# Shaping a minibinder for an Escherichia coli DUF6973 protein

The target was a DUF6973 domain-containing protein from Escherichia coli, possibly a single domain of it. Its site was a mostly helical surface, with hydrophobic side chains bordered by polar and charged ones. All structures and binding effects described here were computed, and none was measured.

Target sequence: LQMTNMISYQGLVRTFPNSAYQFGYDMDAIVGGAHNGAADAMRHCYLMCRMTKTFGSTIADVIGKNHEAAGDRQGQPAKERIMDLKNNTVGIACGDFSAKCSDACIEKYNTGQLFGLDGIKADNPIKAKQGSSDASNY

Starting minibinder, 94 residues long: MTRNEKISELARDMAEAMSPEERREFLRNLVDKMLRTGKNPERWLRFIAAMGVKGGQEELLRELLGKLSPRDRRRLLEILEEERRDHRRRRAAQ

Co-folded model of the target and the binder:
């Protein structure tokens, strides 16, 4: 694995124990889509929201773009990278304006503002809700 | 911890686990983005300083200083002095 990708997430794990991975697992259990789907989109939103609150939007944006550029160098399909970058942008906005990243990113998903390869829509019949883990507190 | 302290700690953690080549590429890209955005440079400069000192990238830091405005250059030099003092204190406490 490229150390740059690992370092970005390891720094976040030290700062936000149980955070983005756990939120993603919570959402996957409720609406599915851990890989390029609904839960994945919400996980990217949540991570960037938390990074923005901790480091500011400028640093969060740079870290997020560096992470996606490393994926591109490792052969990640461009469609997946573009999706991730779009969800990261939504997450940064959530970090600037919300009190709580879990609430904000659930709302963004439920209102069709997140992006997935499987077509996340505003009228998705299965709505996300708060999970049971500590990630819901942020 | 303050936001500035969290940023510096993140930068140091990243530097520790990156190769010298990865650190150089990352820092060049960061400075280029900072120059293009024009937004609040303080946090960028703190990240740059912390990664450069921890990563032993002093020659690169000199190169990057040359790209900065006089105001940002002066500020980066002040932050570098702070980071070097912190580095010495951390070593002395071991």
């Amino acid at each position: 694995l490229q150390m740059t990708n690992m370092i970005s997430y390891q720094g976040l794990v030290r700062t936000f124990p149980n955070s983005a991975y756990q939120f993603g697992y919570d959402m996957d259990a409720i609406v599915g889509g851990a890989h390029n789907g609904a839960a994945d989109a919400m996980r990217h939103c949540y991570l960037m929201c938390r990074m923005t609150k901790t480091f500011g939007s400028t640093i969060a944006d740079v870290i997020g773009k560096n992470h996606e550029a490393a994926g591109d160098r490792q052969g990640q399909p461009a469609k997946e990278r573009i999706m991730d970058l779009k969800n990261n942008t939504v997450g940064i906005a959530c970090g600037d304006f919300s009190a709580k990243c879990s609430d904000a990113c659930i709302e963004k998903y439920n209102t069709g503002q997140l992006f997935g390869l499987d077509g996340i829509k505003a009228d998705n019949p299965i709505k996300a809700k708060q999970g049971s883990s500590d990630a819901s507190n942020y | 911890m303050t936001r500035n302290e969290k940023i510096s700690e993140l930068a140091r953690d990243m530097a520790e686990a990156m190769s010298p080549e990865e650190r150089r590429e990352f820092l060049r890209n960061l400075v280029d983005k900072m120059l293009r955005t024009g937004k609040n440079p303080e946090r960028w400069l703190r990240f740059i300083a912390a990664m450069g000192v921890k990563g032993g990238q002093e020659e690169l830091l000199r190169e990057l200083l040359g790209k900065l405005s006089p105001r940002d250059r002066r500020r980066l030099l002040e932050i570098l002095e702070e980071e070097r003092r912190d580095h010495r204190r951390r070593r002395a406490a071991q």

In the starting model, binder helix 1 laid Ile7 and Leu10 against the target's Phe55 and Met14 against the target's Ile63, while its Glu9 and Asp13 paired with the target's Arg14. Binder helices 2 and 3 covered the target helix that carried Thr58, Ile59, Val62, Ile63 and Asn66. Every change was made in the binder, and each mutant was compared with the parent sequence, meaning the best design up to that point.

## Helix 1 and the hydrophobic patch

The first mutant, L10M with D13S and F47Q, was predicted to be damaging. Binder Leu10 had rested on target Gly11 and Phe55, Asp13 had formed a salt bridge with target Arg14, and Phe47 had covered target Ile59 and Ile63. The mutant could not be placed reliably, so its contacts were unknown. Losing a charge and putting a polar amide against two isoleucines were both plausible costs.

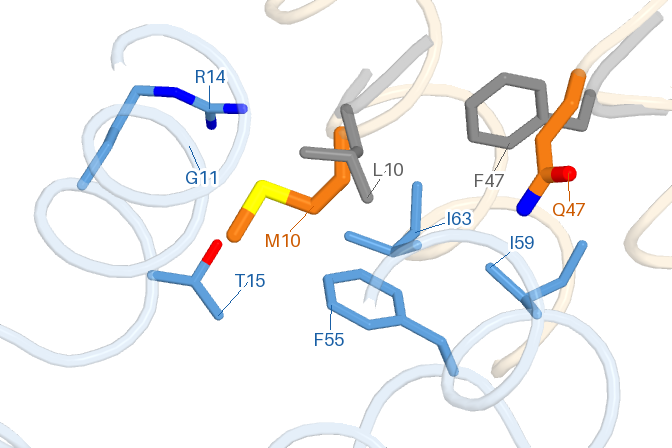
L10M and F47Q are overlaid on the parent pose near target Gly11, Phe55, Ile59 and Ile63, with old side chains gray, new ones orange and target residues blue. Throughout, dashed lines are the polar contacts of just the one model drawn; the text counts only contacts that most of the models share.

Predicted affinity fell with E9D alone. Binder Glu9 had made a salt bridge to the target's Arg14, and aspartate kept the charge on a side chain one methylene shorter. No dependable complex emerged, but the result suggested that reach mattered here as well as charge.

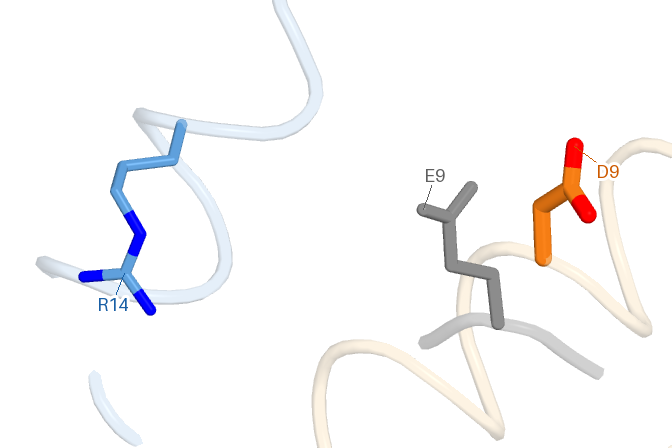
E9D is shown beside the target's Arg14.

Combining E9Q, R43L and W44Y also lowered predicted affinity. Glutamine neutralized a partner of the target's Arg14. In binder helix 3, Arg43 had only grazed target Phe55, Gly56 and Ile59, while Trp44 had leaned on target Thr58. The mutant's position was uncertain, and although the missing salt bridge was a reasonable suspect, the changes could not be separated.

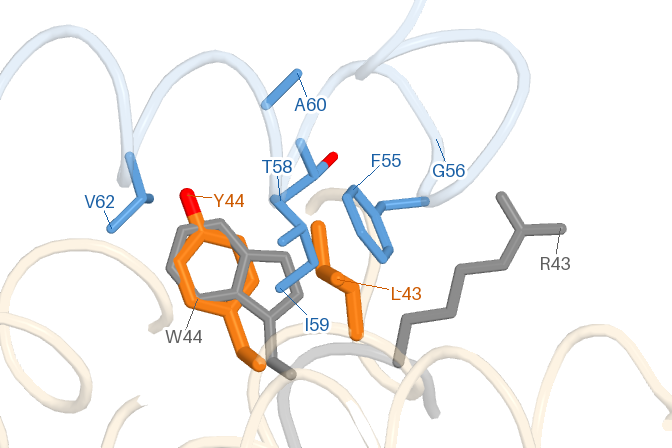
W44Y and R43L are overlaid on the parent pose near target Phe55, Gly56, Thr58 and Ile59.

The mutant carrying I7M, F26Y and F47M was predicted to be damaging. Binder Ile7 had touched target Phe55, Phe26 had lain across target Val62, Ile63 and Asn66, and Phe47 had met target Ile59 and Ile63. Conservative as these changes looked, they left no trustworthy binding mode. Methionine's flexibility or the cost of burying a tyrosine hydroxyl may have contributed.

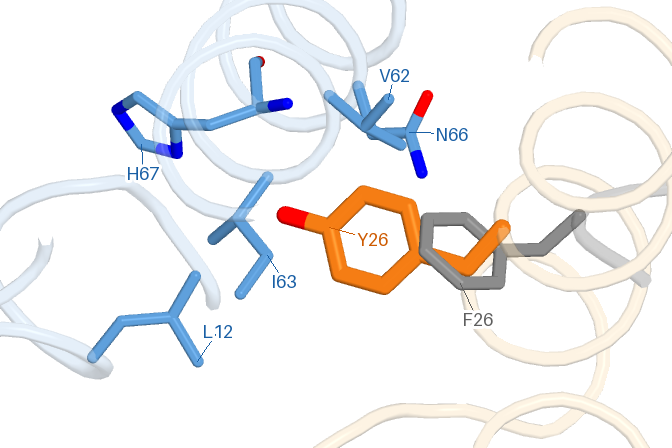
F26Y is shown with target Leu12, Val62, Ile63, Asn66 and His67.

With E9D, L10M and M14L together, predicted affinity fell. In binder helix 1, Glu9 had paired with target Arg14, Leu10 had met target Gly11 and Phe55, and Met14 had reached target Ile63. The new contacts were unresolved. E9D had already been unfavorable alone, so the two hydrophobic swaps could only be said not to have rescued it.

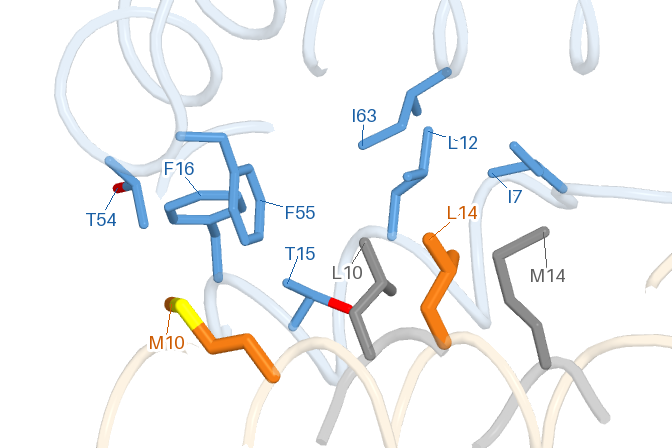
L10M and M14L are shown among target Ile7, Phe16, Phe55 and Ile63.

## The rim and core of the interface

K39S was predicted to be damaging. Lys39 sat in a binder loop without a lasting target contact, and the serine mutant had no well-defined position on the target. The change removed a long, positively charged side chain, but the contacts did not explain the loss.

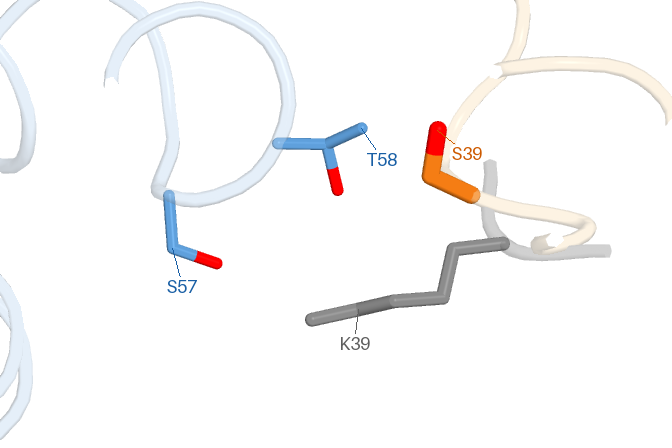
K39S is shown near the target's Ser57 and Thr58.

Predicted affinity also fell for E25I. Glu25, in binder helix 2, had only brushed the target's Arg73, and the isoleucine could not be located with confidence. An acid can attract an arginine without forming a close salt bridge, so a weak electrostatic contribution may have been lost.

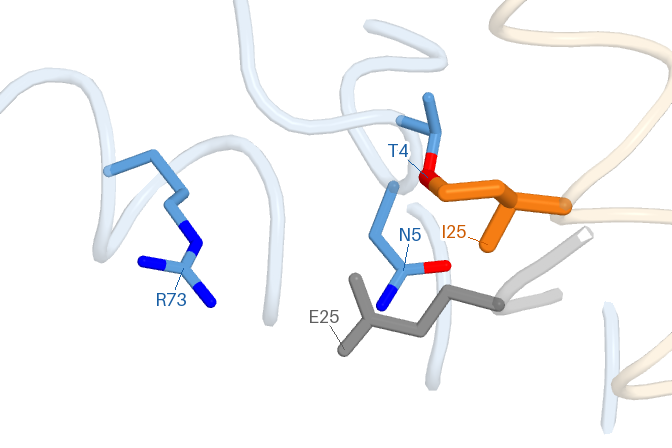
E25I is shown with the target's Thr4, Asn5 and Arg73.

Together, I7V, E9D and R43E were predicted to be damaging. Valine trimmed the binder side chain that had met target Phe55, and aspartate shortened a partner of target Arg14. Glutamate reversed the charge where binder Arg43 had skimmed target Phe55, Gly56 and Ile59. With no reliable complex, and with the unfavorable E9D present, the other changes could not be judged individually.

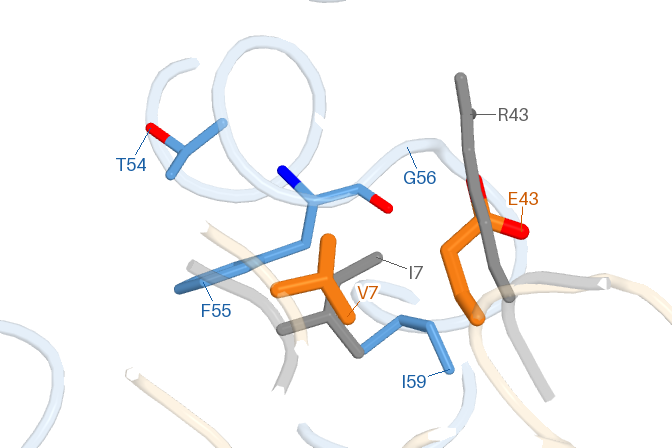
I7V and R43E are overlaid on the parent pose beside target Thr54, Phe55, Gly56 and Ile59.

The single change M14K lowered predicted affinity. Binder Met14 had nestled against the target's Ile63. Lysine is similarly long and flexible, but its charged tip is costly to withdraw from water. That mismatch with a hydrophobic surface was a likely cause, although the mutant's geometry was too uncertain to confirm it.

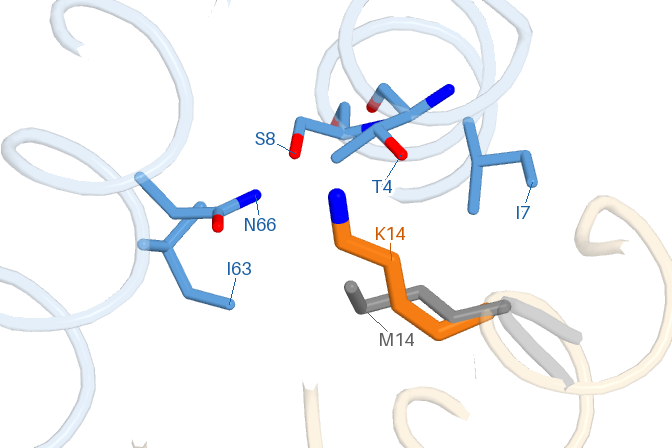
M14K is overlaid on the parent pose near target Ile7, Ile63 and Asn66.

For I7L, L10N and F26Y in combination, predicted affinity fell. Binder Ile7 and Leu10 had shared the target's Phe55, while binder Phe26 had covered target Val62, Ile63 and Asn66. No credible arrangement replaced these contacts. Asparagine and tyrosine both brought polar groups to largely nonpolar surfaces, where they may have lacked hydrogen-bond partners.

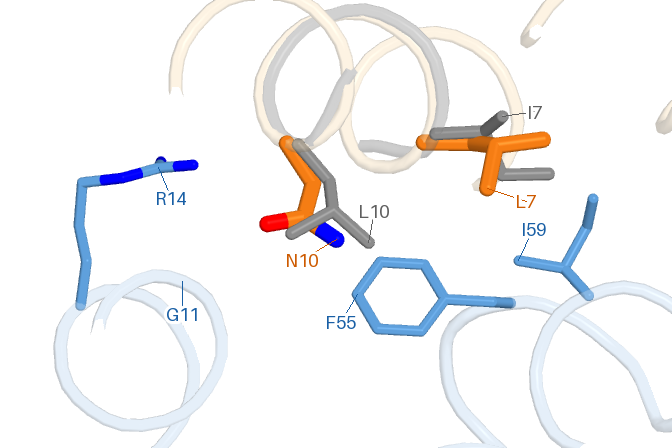
L10N and I7L are overlaid on the parent pose near target Gly11, Arg14, Phe55 and Ile59.

E22L was predicted to be damaging. Glu22, in binder helix 2, had held no persistent contact with the target, and the leucine mutant's placement was unclear. The contacts offered no reason why exchanging this acid for a hydrophobic residue should matter.

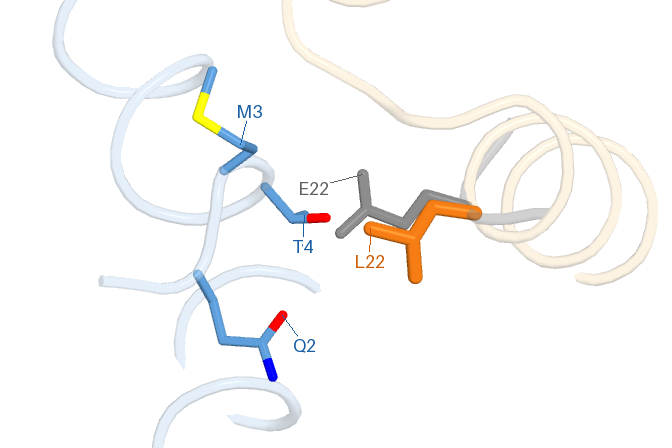
E22L is overlaid on the parent pose near target Gln2, Met3 and Thr4.

A fall in predicted affinity followed D13E, A17E and G56N. Binder Asp13 had paired with target Arg14, Ala17 had sat against target Ile7, and the binder's loop residue Gly56 had no regular partner. The new interface was unresolved. A charge beside the target's isoleucine, a longer acid beside its arginine or the loss of glycine's backbone freedom could each have been responsible.

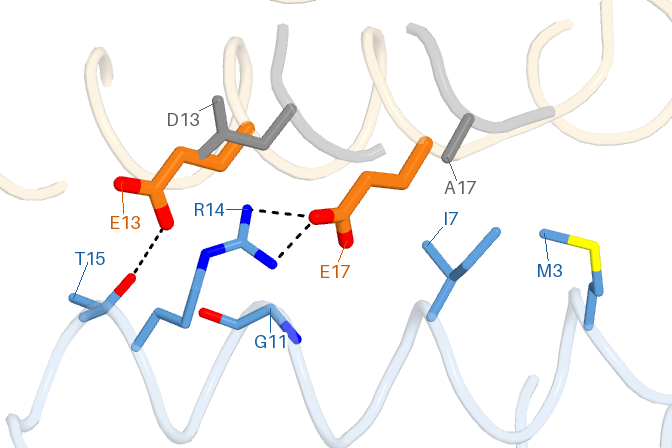
D13E and A17E are shown with target Met3, Ile7, Gly11 and Arg14.

With E25S, predicted affinity fell, and the model gave no secure placement. Binder Glu25 had now fared better than both a hydrophobic replacement and a small polar one. Its faint contact with target Arg73 may have counted, but isoleucine and serine also favor helices less than glutamate does, so an effect on the binder's own helix fitted too.

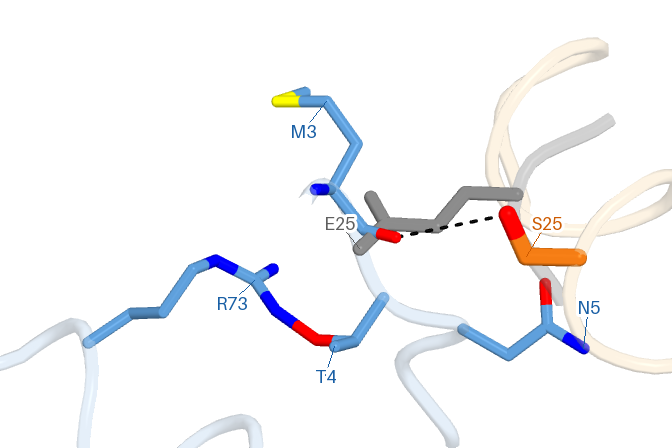
E25S is shown with target Met3, Thr4, Asn5 and Arg73.

The mutant with R3A, A17P and K39R was predicted to be damaging. Binder Arg3 had lain against target Thr54 and hydrogen-bonded to the backbone of target Lys53 and Thr54, bonds an alanine side chain cannot make. Proline risked distorting helix 1 where binder Ala17 had met target Ile7, while binder Lys39 had no stable contact to lose. The complex was poorly defined, and the starting design remained the parent sequence.

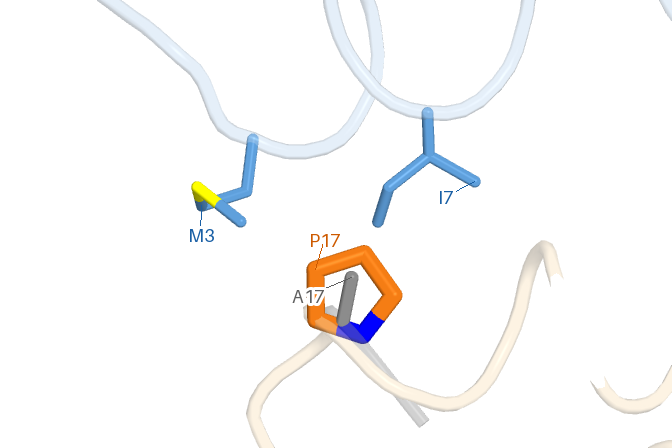
A17P is overlaid on the parent pose beside target Met3 and Ile7.

## Helices 2 and 3 against the target

F26A was predicted to be advantageous. The ring of binder Phe26 had covered target Val62, Ile63 and Asn66, whereas Ala26 used its backbone to hydrogen-bond to that asparagine. The binder shifted, so that its Leu10 left target Gly11 and gained target Phe16 and Thr54, and its Met14 reached target Met51. The salt bridge from binder Asp13 to target Arg14 was lost.

Removing the ring may have let helix 1 settle into packing that outweighed those losses. F26A was carried forward in the parent sequence.

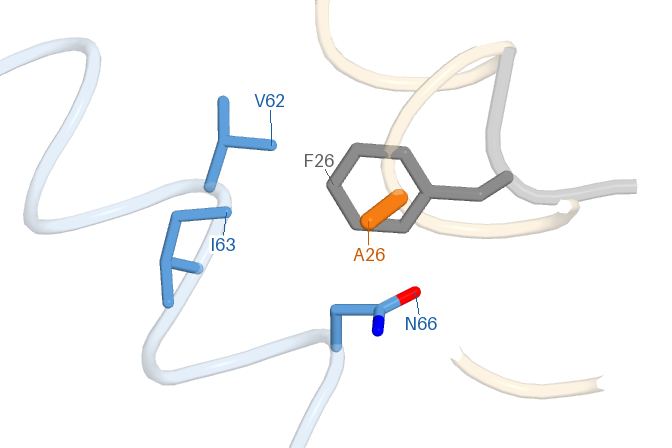
F26A is shown against the target's Val62, Ile63 and Asn66.

With A26F, W44A and E81R, predicted affinity rose sharply. Restored binder Phe26 again covered target Val62, Ile63 and Asn66. Binder Trp44 had pressed on target Thr58 and Ile59, which Ala44 scarcely reached, and position 81 in binder helix 5 made no sustained contact before or after.

The binder shifted again. Its Leu30 gained target Thr58, and its Lys33 came against target Asp61 and formed a salt bridge, while helix 1 gave up the recent contacts with target Phe16, Thr54 and Met51. Removing the bulky tryptophan may have let helix 2 seat more closely, but no mutant isolated W44A, and an indirect effect of the E81R charge reversal remained possible. This mutant became the parent sequence.

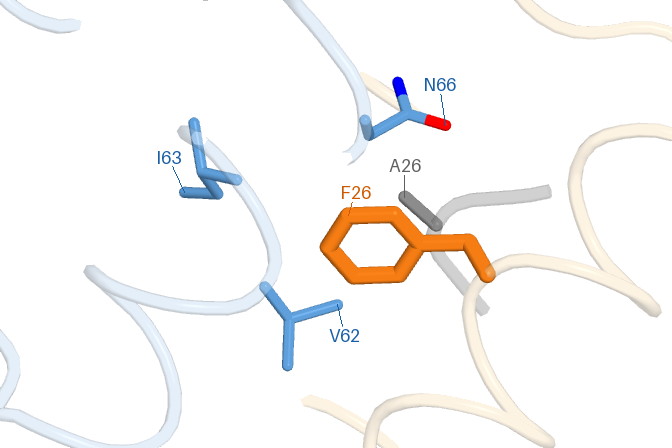
A26F is shown against the target's Val62, Ile63 and Asn66.

E22V was predicted to be tolerated, with affinity about unchanged. Binder Glu22 had lightly touched target Met3 in this parent, and valine instead brushed target Asn66. One marginal contact replaced another, and the change was not kept. The contrast with E22L could have reflected either the side chain or the different parent.

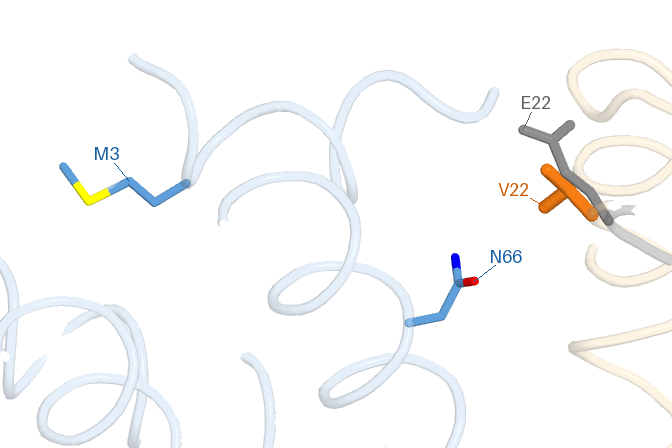
E22V is shown with the target's Met3 and Asn66.

Predicted affinity fell with L30T. Binder Leu30 had fitted against target Thr58, Ile59 and Val62, all of which the shorter, more polar threonine only skimmed. Farther away, binder Arg3 lost its hydrogen bond to the backbone of target Thr54, and binder Lys6 lost its packing on the same residue. Leucine's bulk probably helped to steady the wider interface, and the parent sequence retained it.

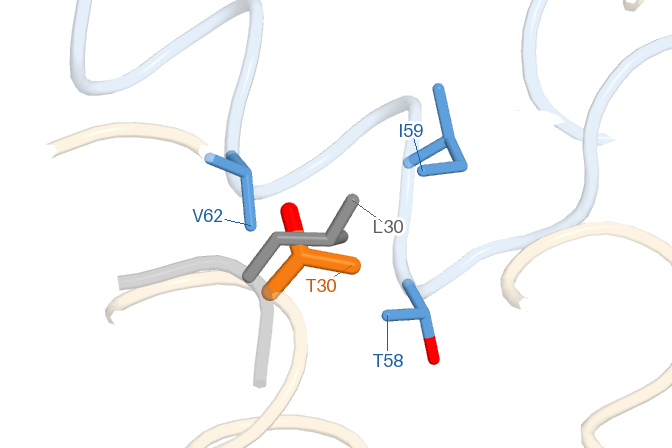
L30T is shown against the target's Thr58, Ile59 and Val62.

R43L on its own left predicted affinity essentially level. In this parent, binder Arg43 had hydrogen-bonded to the backbone of target Thr54 and lain along target Phe55 and Gly56. Leucine made only glancing contact with target Phe55, Gly56 and Ile59. However, binder Arg3 gained a hydrogen bond to the backbone of target Lys53, and binder Lys6 reached target Thr15, which may have compensated. The change was not carried forward.

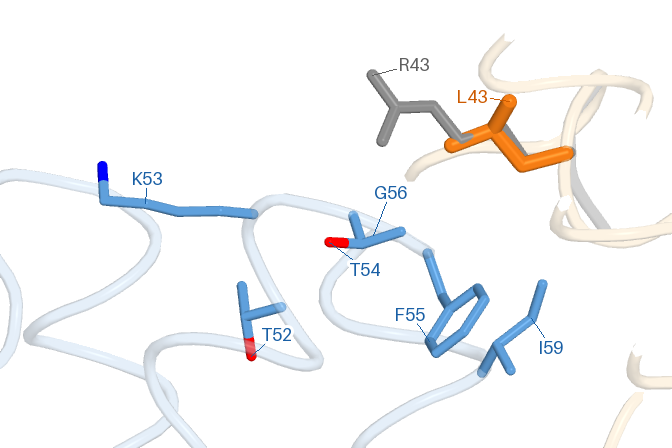
R43L is shown near target Lys53, Thr54, Phe55, Gly56 and Ile59.

## The interface as a whole

The best design overall differed from the start only by W44A and E81R, since position 26 had returned to phenylalanine. It was predicted to bind far better than the starting design, and its interface was modelled with confidence.

Final sequence: MTRNEKISELARDMAEAMSPEERREFLRNLVDKMLRTGKNPERALRFIAAMGVKGGQEELLRELLGKLSPRDRRRLLEILREERRDHRRRRAAQ

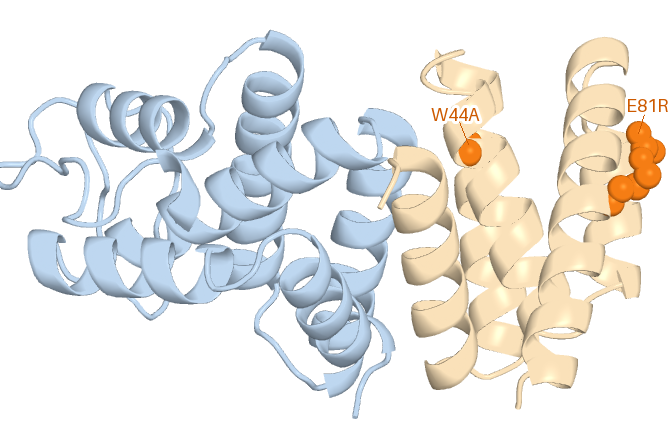
The whole final complex is shown with the target pale blue, the binder pale orange and the side chains changed by W44A and E81R as orange spheres.

The predictions favored a hydrophobic center. Binder Ile7 and Leu10 met target Phe55, and binder Met14 met target Met3, Ile7 and Ile63. Binder Phe26, Leu30 and Phe47 together covered target Thr58, Ile59, Val62, Ile63 and Asn66. More bulk was not always preferred: the best design paired an aromatic ring at binder position 26 with a small residue at 44, alongside Arg81, and both improved designs avoided having Phe26 and Trp44 together.

Around that center, the favored design matched charges, with binder Glu9 and Asp13 facing target Arg14 and binder Lys33 facing target Asp61. Binder Arg3 and Arg43 hydrogen-bonded to the backbone of target Thr54, although leucine was tolerated at 43. The binder's loop residues Lys39 and Asn40 added hydrogen bonds in the region of target Ser57 and Thr58.

Single changes gave the clearest evidence on what to avoid in the binder: a shorter acid at 9, a positive charge at 14 and a small polar residue at 30. Combined changes argued less firmly against polar residues at 10 and 47. Even the rim was sensitive in the starting design, where replacing Glu22, Glu25 or Lys39 lowered predicted affinity. Overall, the predictions favored well-fitted nonpolar side chains over the target's hydrophobic patch, bordered by charged ones long enough to reach their partners.